Shaping a nanobody against an iron-sulfur-binding protein

A phenylalanine is the lone aromatic residue of the site considered here. It lies beside a valine in a helical stretch of the target, an [Fe-S]-binding protein from Verrucomicrobiota, and the binder is a nanobody. Every structure and binding outcome below is a prediction, with no measured affinity behind it.

Target sequence: MTTPTTHSGSTGPKVGSEKLVKLSEAAASHLMGLLQKKEYPMGALKVSVVGGGCSGLQYQMELVPGAGPKDIVVESRGVRISVDPKSAVFISGSEVDFSTDLLKGGFRVTNPNARATCSCGDSFST

Starting nanobody: QVQLQESGGGLVQAGGSLRLSCAASGRILYVYATGWFRQAPGTEREFVAAIEWDEVETYYADSVKGRFTISIDKAKNTVYLQMNSLKPEDTAVYYCAAVVEDEDNDADVYWGQGTQVTVSS

Structure prediction before any mutation:
């Protein structure tokens, strides 16, 4: 019989390692500003994979006032990222970046496992 | 330290079936989700199927939907991929991946080394 030490009394989401997903410095800075503007003191960036199959998969990101109860939460550079478990398998090892580039500005996901950038040809939405 | 070991690969004729297994070993507190990916020569690794362990929800790539079934045995910390109606284009190295909370208490991702599946025409 073992007693979990980090989850006593918590009804919140599970804690994940930055190895699952992380933010670049630019993304974290931008998200801090957005979360403050939304007045989300417990807020997070929710990242999920939506659609079916390789050809239809894409990232979906949104600001949420708090992480979902079954999500895995990773704190990266002071900002919380919330990911559902199946999306965590898919996005594992990814970095979320932010760019002010006029042509390709916004949030981007770099996934080292190639499957997130599968040859469906679509840029992931941010 | 958590390790994943795939097994069950091999050579099979088109239309045949194989069942892959992926056993997780080590000091595992909880498995949140597992998935199967594959990579054929000259291609990028692609998603095949995933399963969330808490609610036992499954997800499949369109190319395998209706032919492949992912399942788990929580007591053995094992995920399976039942592959039916195999086609030559299913030929690939199949990898399992898992998001696991081990004795270090943070959830992290682990990958197996892969098992070869070859489907002859």
């Amino acid at each position: 019989m073992t007693t979990p030490t980090t989850h006593s009394g918590s009804t919140g989401p599970k804690v994940g390692s930055e190895k699952l997903v992380k933010l670049s410095e630019a993304a974290a800075s931008h998200l801090m500003g957005l979360l403050q503007k939304k007045e989300y003191p417990m807020g997070a960036l929710k990242v999920s994979v939506v659609g079916g199959g390789c050809s239809g998969l894409q990232y979906q990101m949104e600001l949420v006032p708090g992480a979902g109860p079954k999500d895995i939460v990773v704190e990266s550079r002071g900002v919380r990222i919330s990911v559902d478990p199946k999306s965590a398998v898919f996005i594992s090892g990814s970095e979320v970046d932010f760019s002010t580039d006029l042509l390709k500005g916004g949030f981007r996901v770099t996934n080292p496992n190639a499957r997130a950038t599968c040859s469906c040809g679509d840029s992931f939405s941010t | 330290q958590v390790q994943l070991q795939e097994s069950g690969g091999g050579l099979v004729q088109a239309g045949g079936s194989l069942r892959l297994s992926c056993a997780a070993s080590g000091r595992i507190l909880y498995v949140y989700a597992t998935g199967w990916f594959r990579q054929a020569p000259g291609t990028e690794r692609e998603f095949v199927a995933a399963i969330e362990w808490d609610e036992v929800e499954t997800y499949y790539a369109d190319s395998v939907k209706g032919r492949f079934t992912i399942s788990i045995d929580k007591a053995k910390n094992t995920v399976y991929l039942q592959m039916n109606s195999l086609k030559p284009e299913d030929t690939a190295v199949y990898y399992c991946a898992a998001v696991v909370e081990d004795e270090d208490n943070d959830a992290d991702v682990y990958w197996g080394q892969g098992t070869q599946v070859t489907v002859s025409s």

Numbering runs sequentially along each chain and follows no antibody scheme. The phenylalanine is target Phe90, and its helical neighbors include Pro85, Lys86, Ala88 and Val89. In the starting model, the nanobody's framework residues Phe37 and Phe47 rest against this region, CDR2 offers acidic side chains to target Lys70, and CDR3 runs along the target loop around Val15. Each variant is compared with the parent, meaning the best design up to that point.

Ala107 to Val, in CDR3, is predicted to be binding-neutral. The alanine's backbone hydrogen-bonds to target Val15 and Ser17, whereas the valine loses those bonds and touches target Ile72. A nonpolar contact seems to be traded evenly for polar ones, and the parent stays.

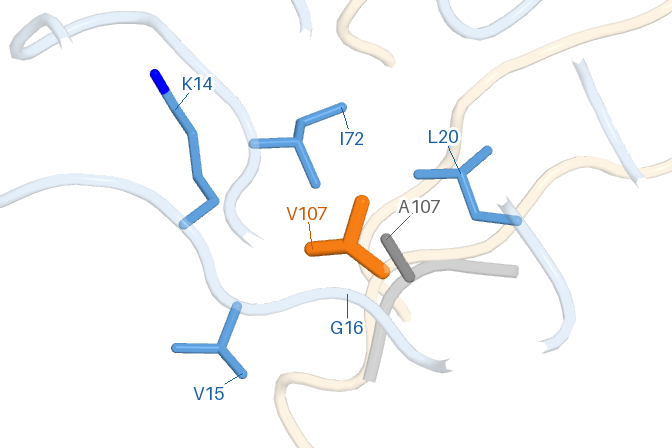
Ala107 to Val near target Val15, Leu20 and Ile72, with the old side chain gray, the new one orange and target residues blue. Dashes in these pictures mark polar contacts in a single prediction; the text follows the consensus of the predictions, so the two can differ.

For the Tyr32 to Leu variant, in CDR1, the computed result is a gain over the parent. The tyrosine lies against target Lys14, and the leucine keeps that contact while also reaching target Pro85. CDR3 adjusts too: binder Asn105 gains hydrogen bonds to the backbone of target Pro13 and Val15, and binder Ala107 meets target Ile72 while giving up its bond to Ser17. A smaller nonpolar side chain may let both loops settle more closely. Leu32 is carried forward.

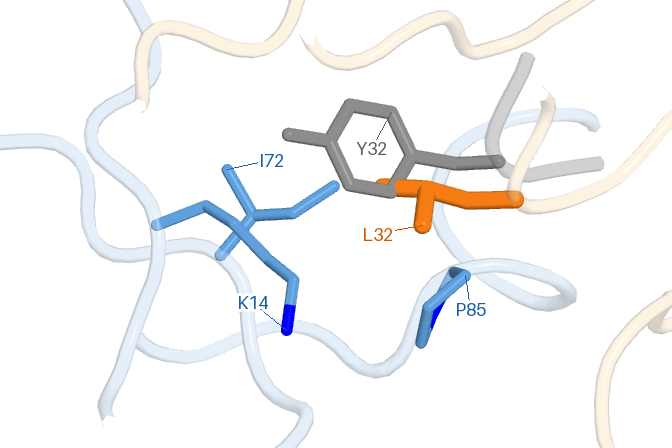
Tyr32 to Leu, with target Lys14, Ile72 and Pro85.

When Glu101 to Arg is introduced into CDR3, predicted binding is weakened. The glutamate lies against target Lys14, but the arginine finds no lasting partner. The salt bridge from binder Asp54 to target Lys70 also disappears. Placing a positive charge where an acid sat beside a lysine is a plausible cause, and the parent keeps Glu101.

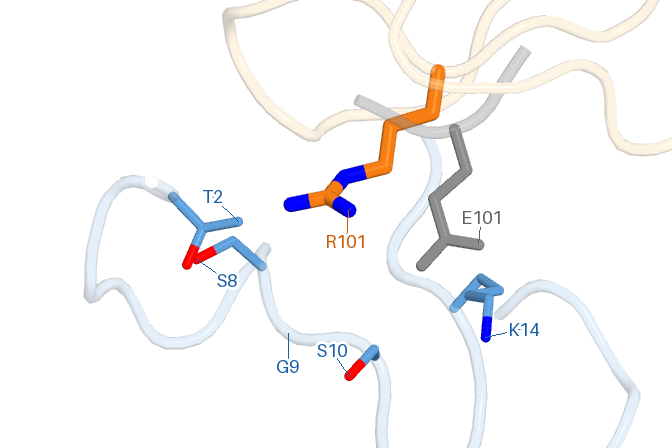
Glu101 to Arg, with target Ser8, Gly9, Ser10 and Lys14.

Next come Glu52 to Tyr in CDR2 and Val99 to Leu in CDR3, and the predicted verdict is a large loss. The glutamate only grazes target Lys86, while the tyrosine presses against Pro85 and Lys86. At position 99, contact moves from target Ala88 and Val89 to Ile72, Pro85 and Ala88. Meanwhile binder Leu32 and Ala33 lose Pro85, and binder Asp54 loses its salt bridge. Two enlarged side chains may be crowding the same proline, but this variant cannot apportion the blame. Neither mutation is kept.

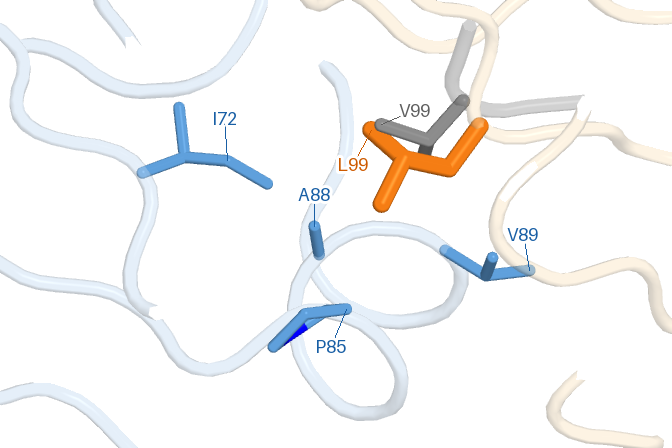
Val99 to Leu, with target Ile72, Pro85, Ala88 and Val89.

Given Ala50 to Ile in CDR2 and Glu103 to Asp in CDR3, modelled binding rises. The alanine makes no steady contact, whereas the isoleucine reaches target Lys86, Val89 and Phe90. A branched hydrocarbon suits this surface, since even lysine offers a nonpolar stem. Position 103 stays clear of the target with either acid. The contacts therefore point toward Ile50, although neither mutation is tested alone. Both enter the parent.

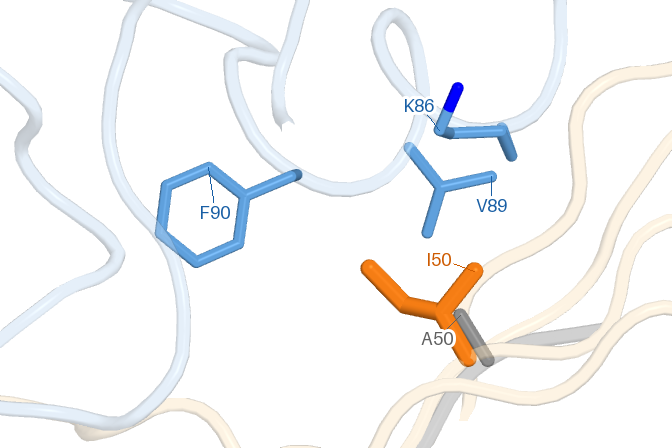
Ala50 to Ile, with target Lys86, Val89 and Phe90.

With this parent as the baseline, Ala107 to Ile leaves predicted affinity about where it is. The isoleucine keeps the alanine's contacts with target Lys14 and Ile72 and adds Leu20, but loses the backbone hydrogen bond to Val15. The pose shifts, and binder Phe37 and Arg45 no longer lean on target Asn113. As with valine, added bulk appears to cost as much as it brings, so Ala107 remains.

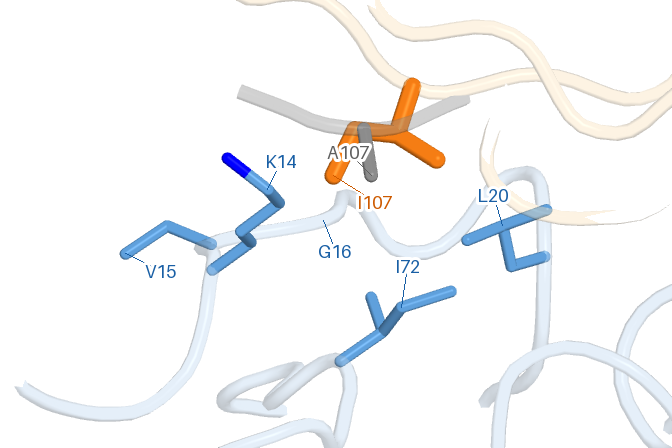
Ala107 to Ile, with target Lys14, Val15, Leu20 and Ile72.

Val99 to Leu, now on its own, is a predicted gain for binding. The valine touches target Ala88 and Val89. The longer leucine leaves Val89 and spans Ile72, Pro85 and Ala88, probably joining strand and helix into one buried nonpolar patch, although binder Leu32 gives up Pro85. This casts suspicion on Tyr52, or on the combination, in the earlier double variant, with the caution that the parent has changed since then. Leu99 is carried forward.

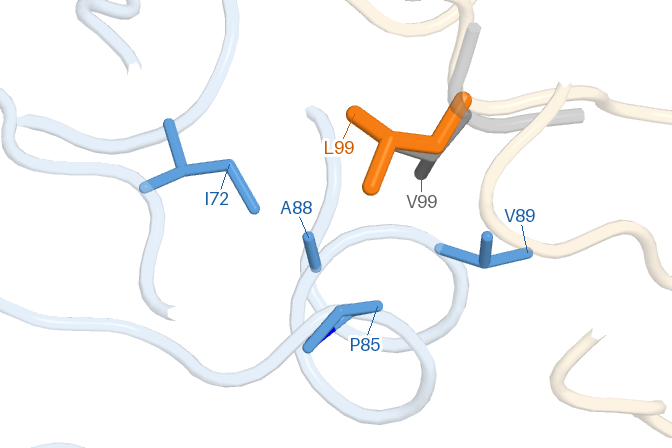
Val99 to Leu, with target Ile72, Pro85, Ala88 and Val89.

For Asp106 to Tyr, in CDR3, the modelled result is parity with the parent. The aspartate just brushes target Val15, and the tyrosine rests on it more fully, but binder Ala107 loses target Ile72. The two effects may cancel, and the mutation is not kept.

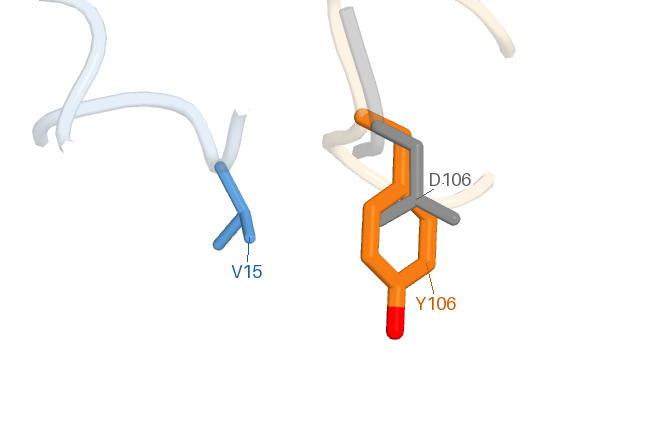
Asp106 to Tyr, with target Val15.

When Tyr30 to Arg is introduced into CDR1, predicted binding is essentially unchanged. The tyrosine skims target Ser8, while the arginine sits near the like charge of target Lys14. Elsewhere, binder Asp108 gains a hydrogen bond to target Ser17. Any repulsion seems mild or offset at this edge of the interface. The parent stands.

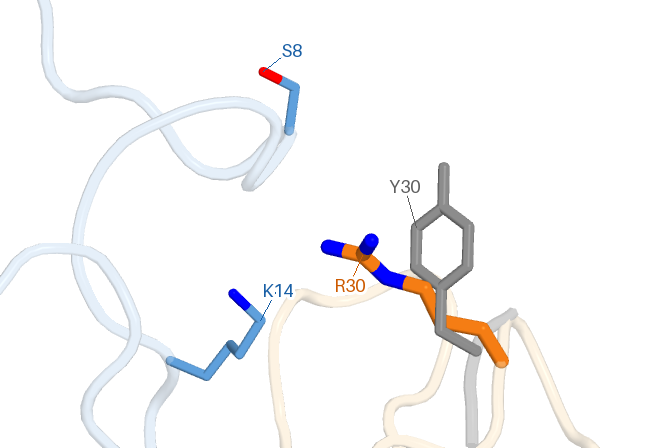
Tyr30 to Arg, with target Ser8 and Lys14.

Leu99 to Ile is paired with Ala107 to Met, and the computed verdict is a large loss. Isoleucine at 99 touches target Ala88 and Val89, as valine did, and gives up Ile72 and Pro85. Methionine at 107 contacts target Lys14, Val15 and Ile72 but lacks the alanine's backbone bond to Val15, and binder Asn105 loses its hold on target Pro13 and Lys14. Isoleucine branches closer to the backbone than leucine, which may deny it the same reach, and methionine may disturb the loop. Their shares cannot be separated, and both are dropped.

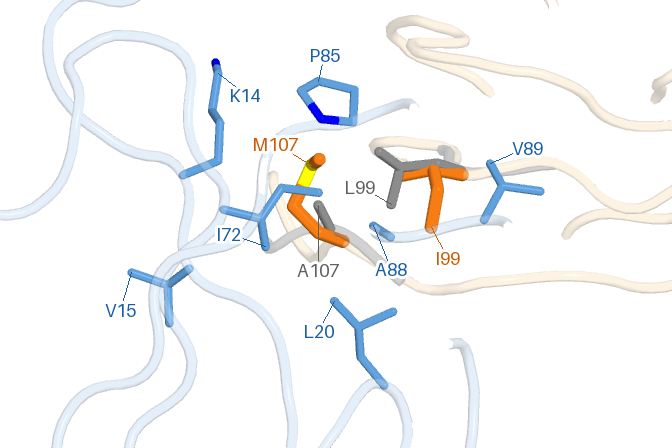
Leu99 to Ile and Ala107 to Met, with target Lys14, Val15, Ile72, Pro85, Ala88 and Val89.

Given Tyr30 to Arg together with Asp106 to Tyr, predicted binding stays level. The arginine again trades a slight touch on target Ser8 for a place near Lys14, and the tyrosine again firms up the contact with target Val15. These individually neutral mutations show no cooperation, and the parent is retained.

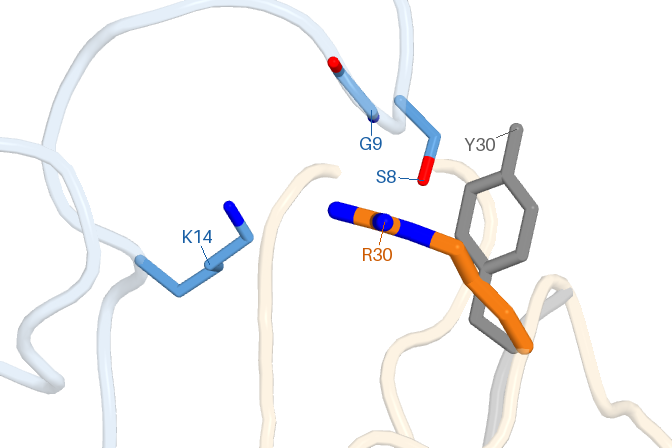
Tyr30 to Arg, with target Ser8, Gly9 and Lys14.

Against the same baseline, Leu29 to Phe with Tyr30 to Arg keeps expected affinity steady. The leucine has no lasting contact, and the phenylalanine only grazes target Gly9. The arginine leaves Ser8 and hydrogen-bonds to the Gly9 backbone, still close to Lys14. This glycine- and serine-rich stretch near the target's N-terminus is probably flexible, so holding it may earn little. Neither mutation is kept.

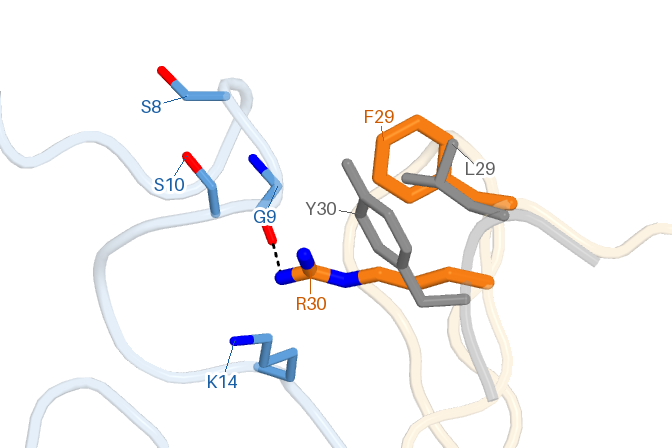
Leu29 to Phe and Tyr30 to Arg, with target Ser8, Gly9, Ser10 and Lys14.

Tyr30 to Trp with Asp108 to Asn is neutral for predicted binding. Where the tyrosine skimmed target Ser8, the tryptophan lies against Pro4 and His7 and hydrogen-bonds to the histidine. In CDR3, the aspartate lightly touches target Ser17, Lys19 and Leu20, and the asparagine only Ser17. Extra contact with the N-terminal stretch again brings no net benefit, and the parent is unchanged.

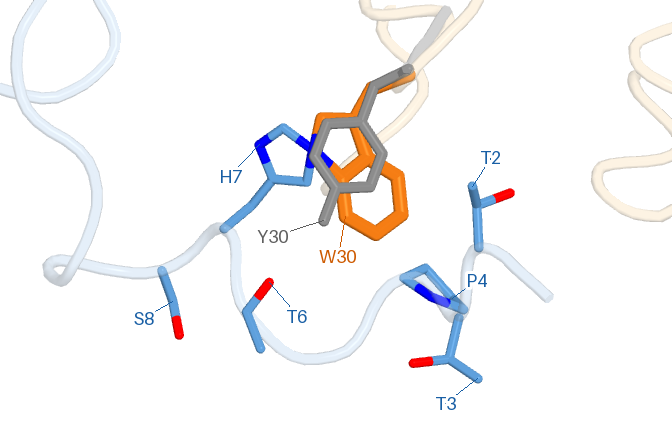
Tyr30 to Trp, with target Pro4, His7 and Ser8.

For Glu52 to Asp, the computed result is a tie with the parent. The glutamate rests on target Pro85 but sits near the like charge of target Asp84. The shorter aspartate avoids that approach and makes only faint contact with Pro85 and Lys86. Relief from repulsion may balance the lost packing, and Glu52 stays.

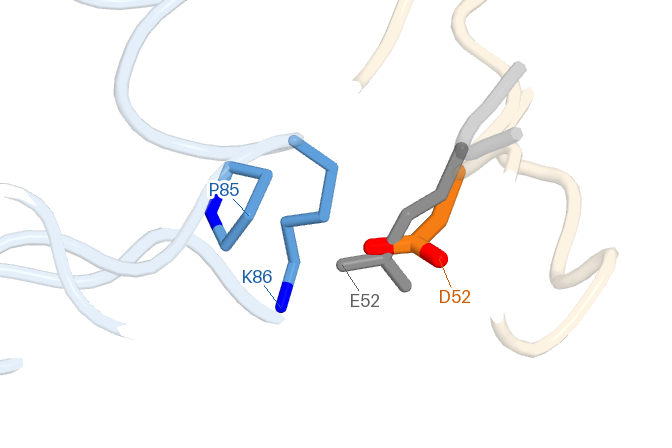
Glu52 to Asp, with target Pro85 and Lys86.

When Gly35 to Leu is introduced into CDR1, modelled binding is weakened. The glycine hardly meets target Val89, while the leucine contacts both Val89 and Phe90. Binder Ala33 and Val109 also gain Val89, but binder Phe37 and Ile50 lose it. The leucine seems to displace well-fitted neighbors, so even a chemically suitable contact can be costly. It is not kept.

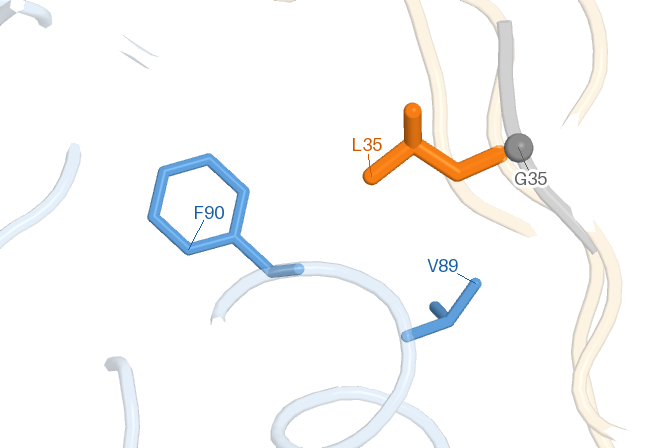
Gly35 to Leu, with target Val89 and Phe90.

Next is Gly35 to Asp, and the predicted verdict is a loss. The aspartate presses on target Val89, which the glycine only skims, and binder Phe37 and Ile50 again lose that valine. A charge is poorly suited to a nonpolar surface, but since leucine causes the same displacement, lack of room is the likelier shared explanation. Gly35 remains.

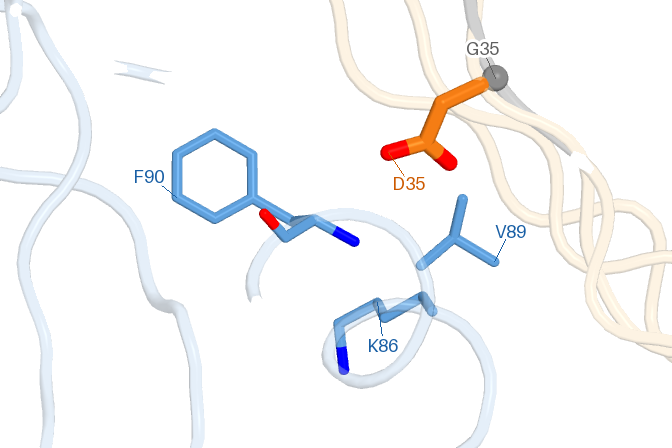
Gly35 to Asp, with target Lys86, Val89 and Phe90.

Given Thr34 to Ser in CDR1 and Asn105 to Gly in CDR3, predicted binding holds level. Threonine and serine both just brush target Val89. The glycine loses the asparagine's hydrogen bond to target Pro13 and its contact with Lys14, yet keeps the backbone bond to Val15. This suggests that the main chain matters more than the side chain at position 105. The parent stays.

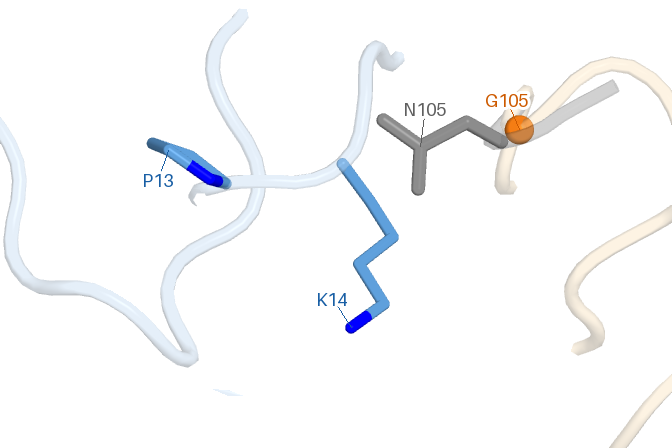
Asn105 to Gly, with target Pro13 and Lys14.

The best design overall carries Tyr32 to Leu, Ala50 to Ile, Val99 to Leu and Glu103 to Asp. It is predicted to bind far better than the starting nanobody, and its interface is modelled with confidence.

Final nanobody: QVQLQESGGGLVQAGGSLRLSCAASGRILYVLATGWFRQAPGTEREFVAIIEWDEVETYYADSVKGRFTISIDKAKNTVYLQMNSLKPEDTAVYYCAALVEDDDNDADVYWGQGTQVTVSS

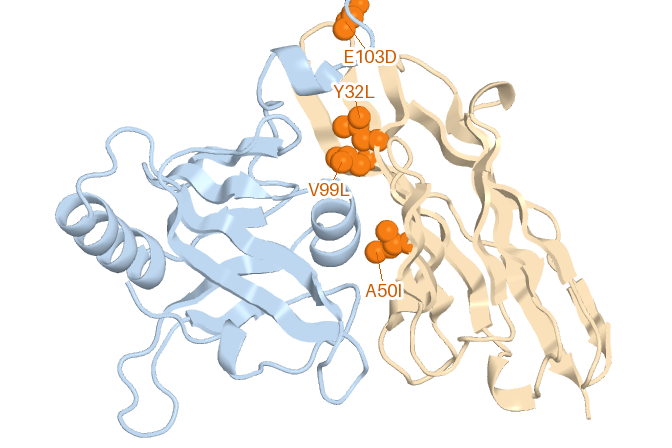
The whole final complex, with the target pale blue, the binder pale orange and the side chains that differ from the start as orange spheres.

The predictions favor a binder that covers the target's helical patch with closely fitted nonpolar side chains. Leucine at 99 spans target Ile72, Pro85 and Ala88, isoleucine at 50 meets Lys86, Val89 and Phe90, and leucine at 32 lies against Lys14. Binder Phe37 and Phe47 complete the cover over target Val89 and Phe90, with glycine at 35 apparently leaving the necessary room. Around this core, the favored design has acids at 54 and 55 facing target Lys70, glutamate at 101 beside Lys14, and a CDR3 backbone bonded to Val15 through positions 105 and 107, where alanine at 107 suffices.

The predictions argue against adding a side chain at 35 or placing arginine at 101. They also count against tyrosine at 52 and the pairing of isoleucine at 99 with methionine at 107, though that evidence comes only from double variants. Larger side chains at 29, 30 and 106 offer no computed advantage. Added bulk is favored where it fills open space on the nonpolar patch without pushing aside the residues that already fit.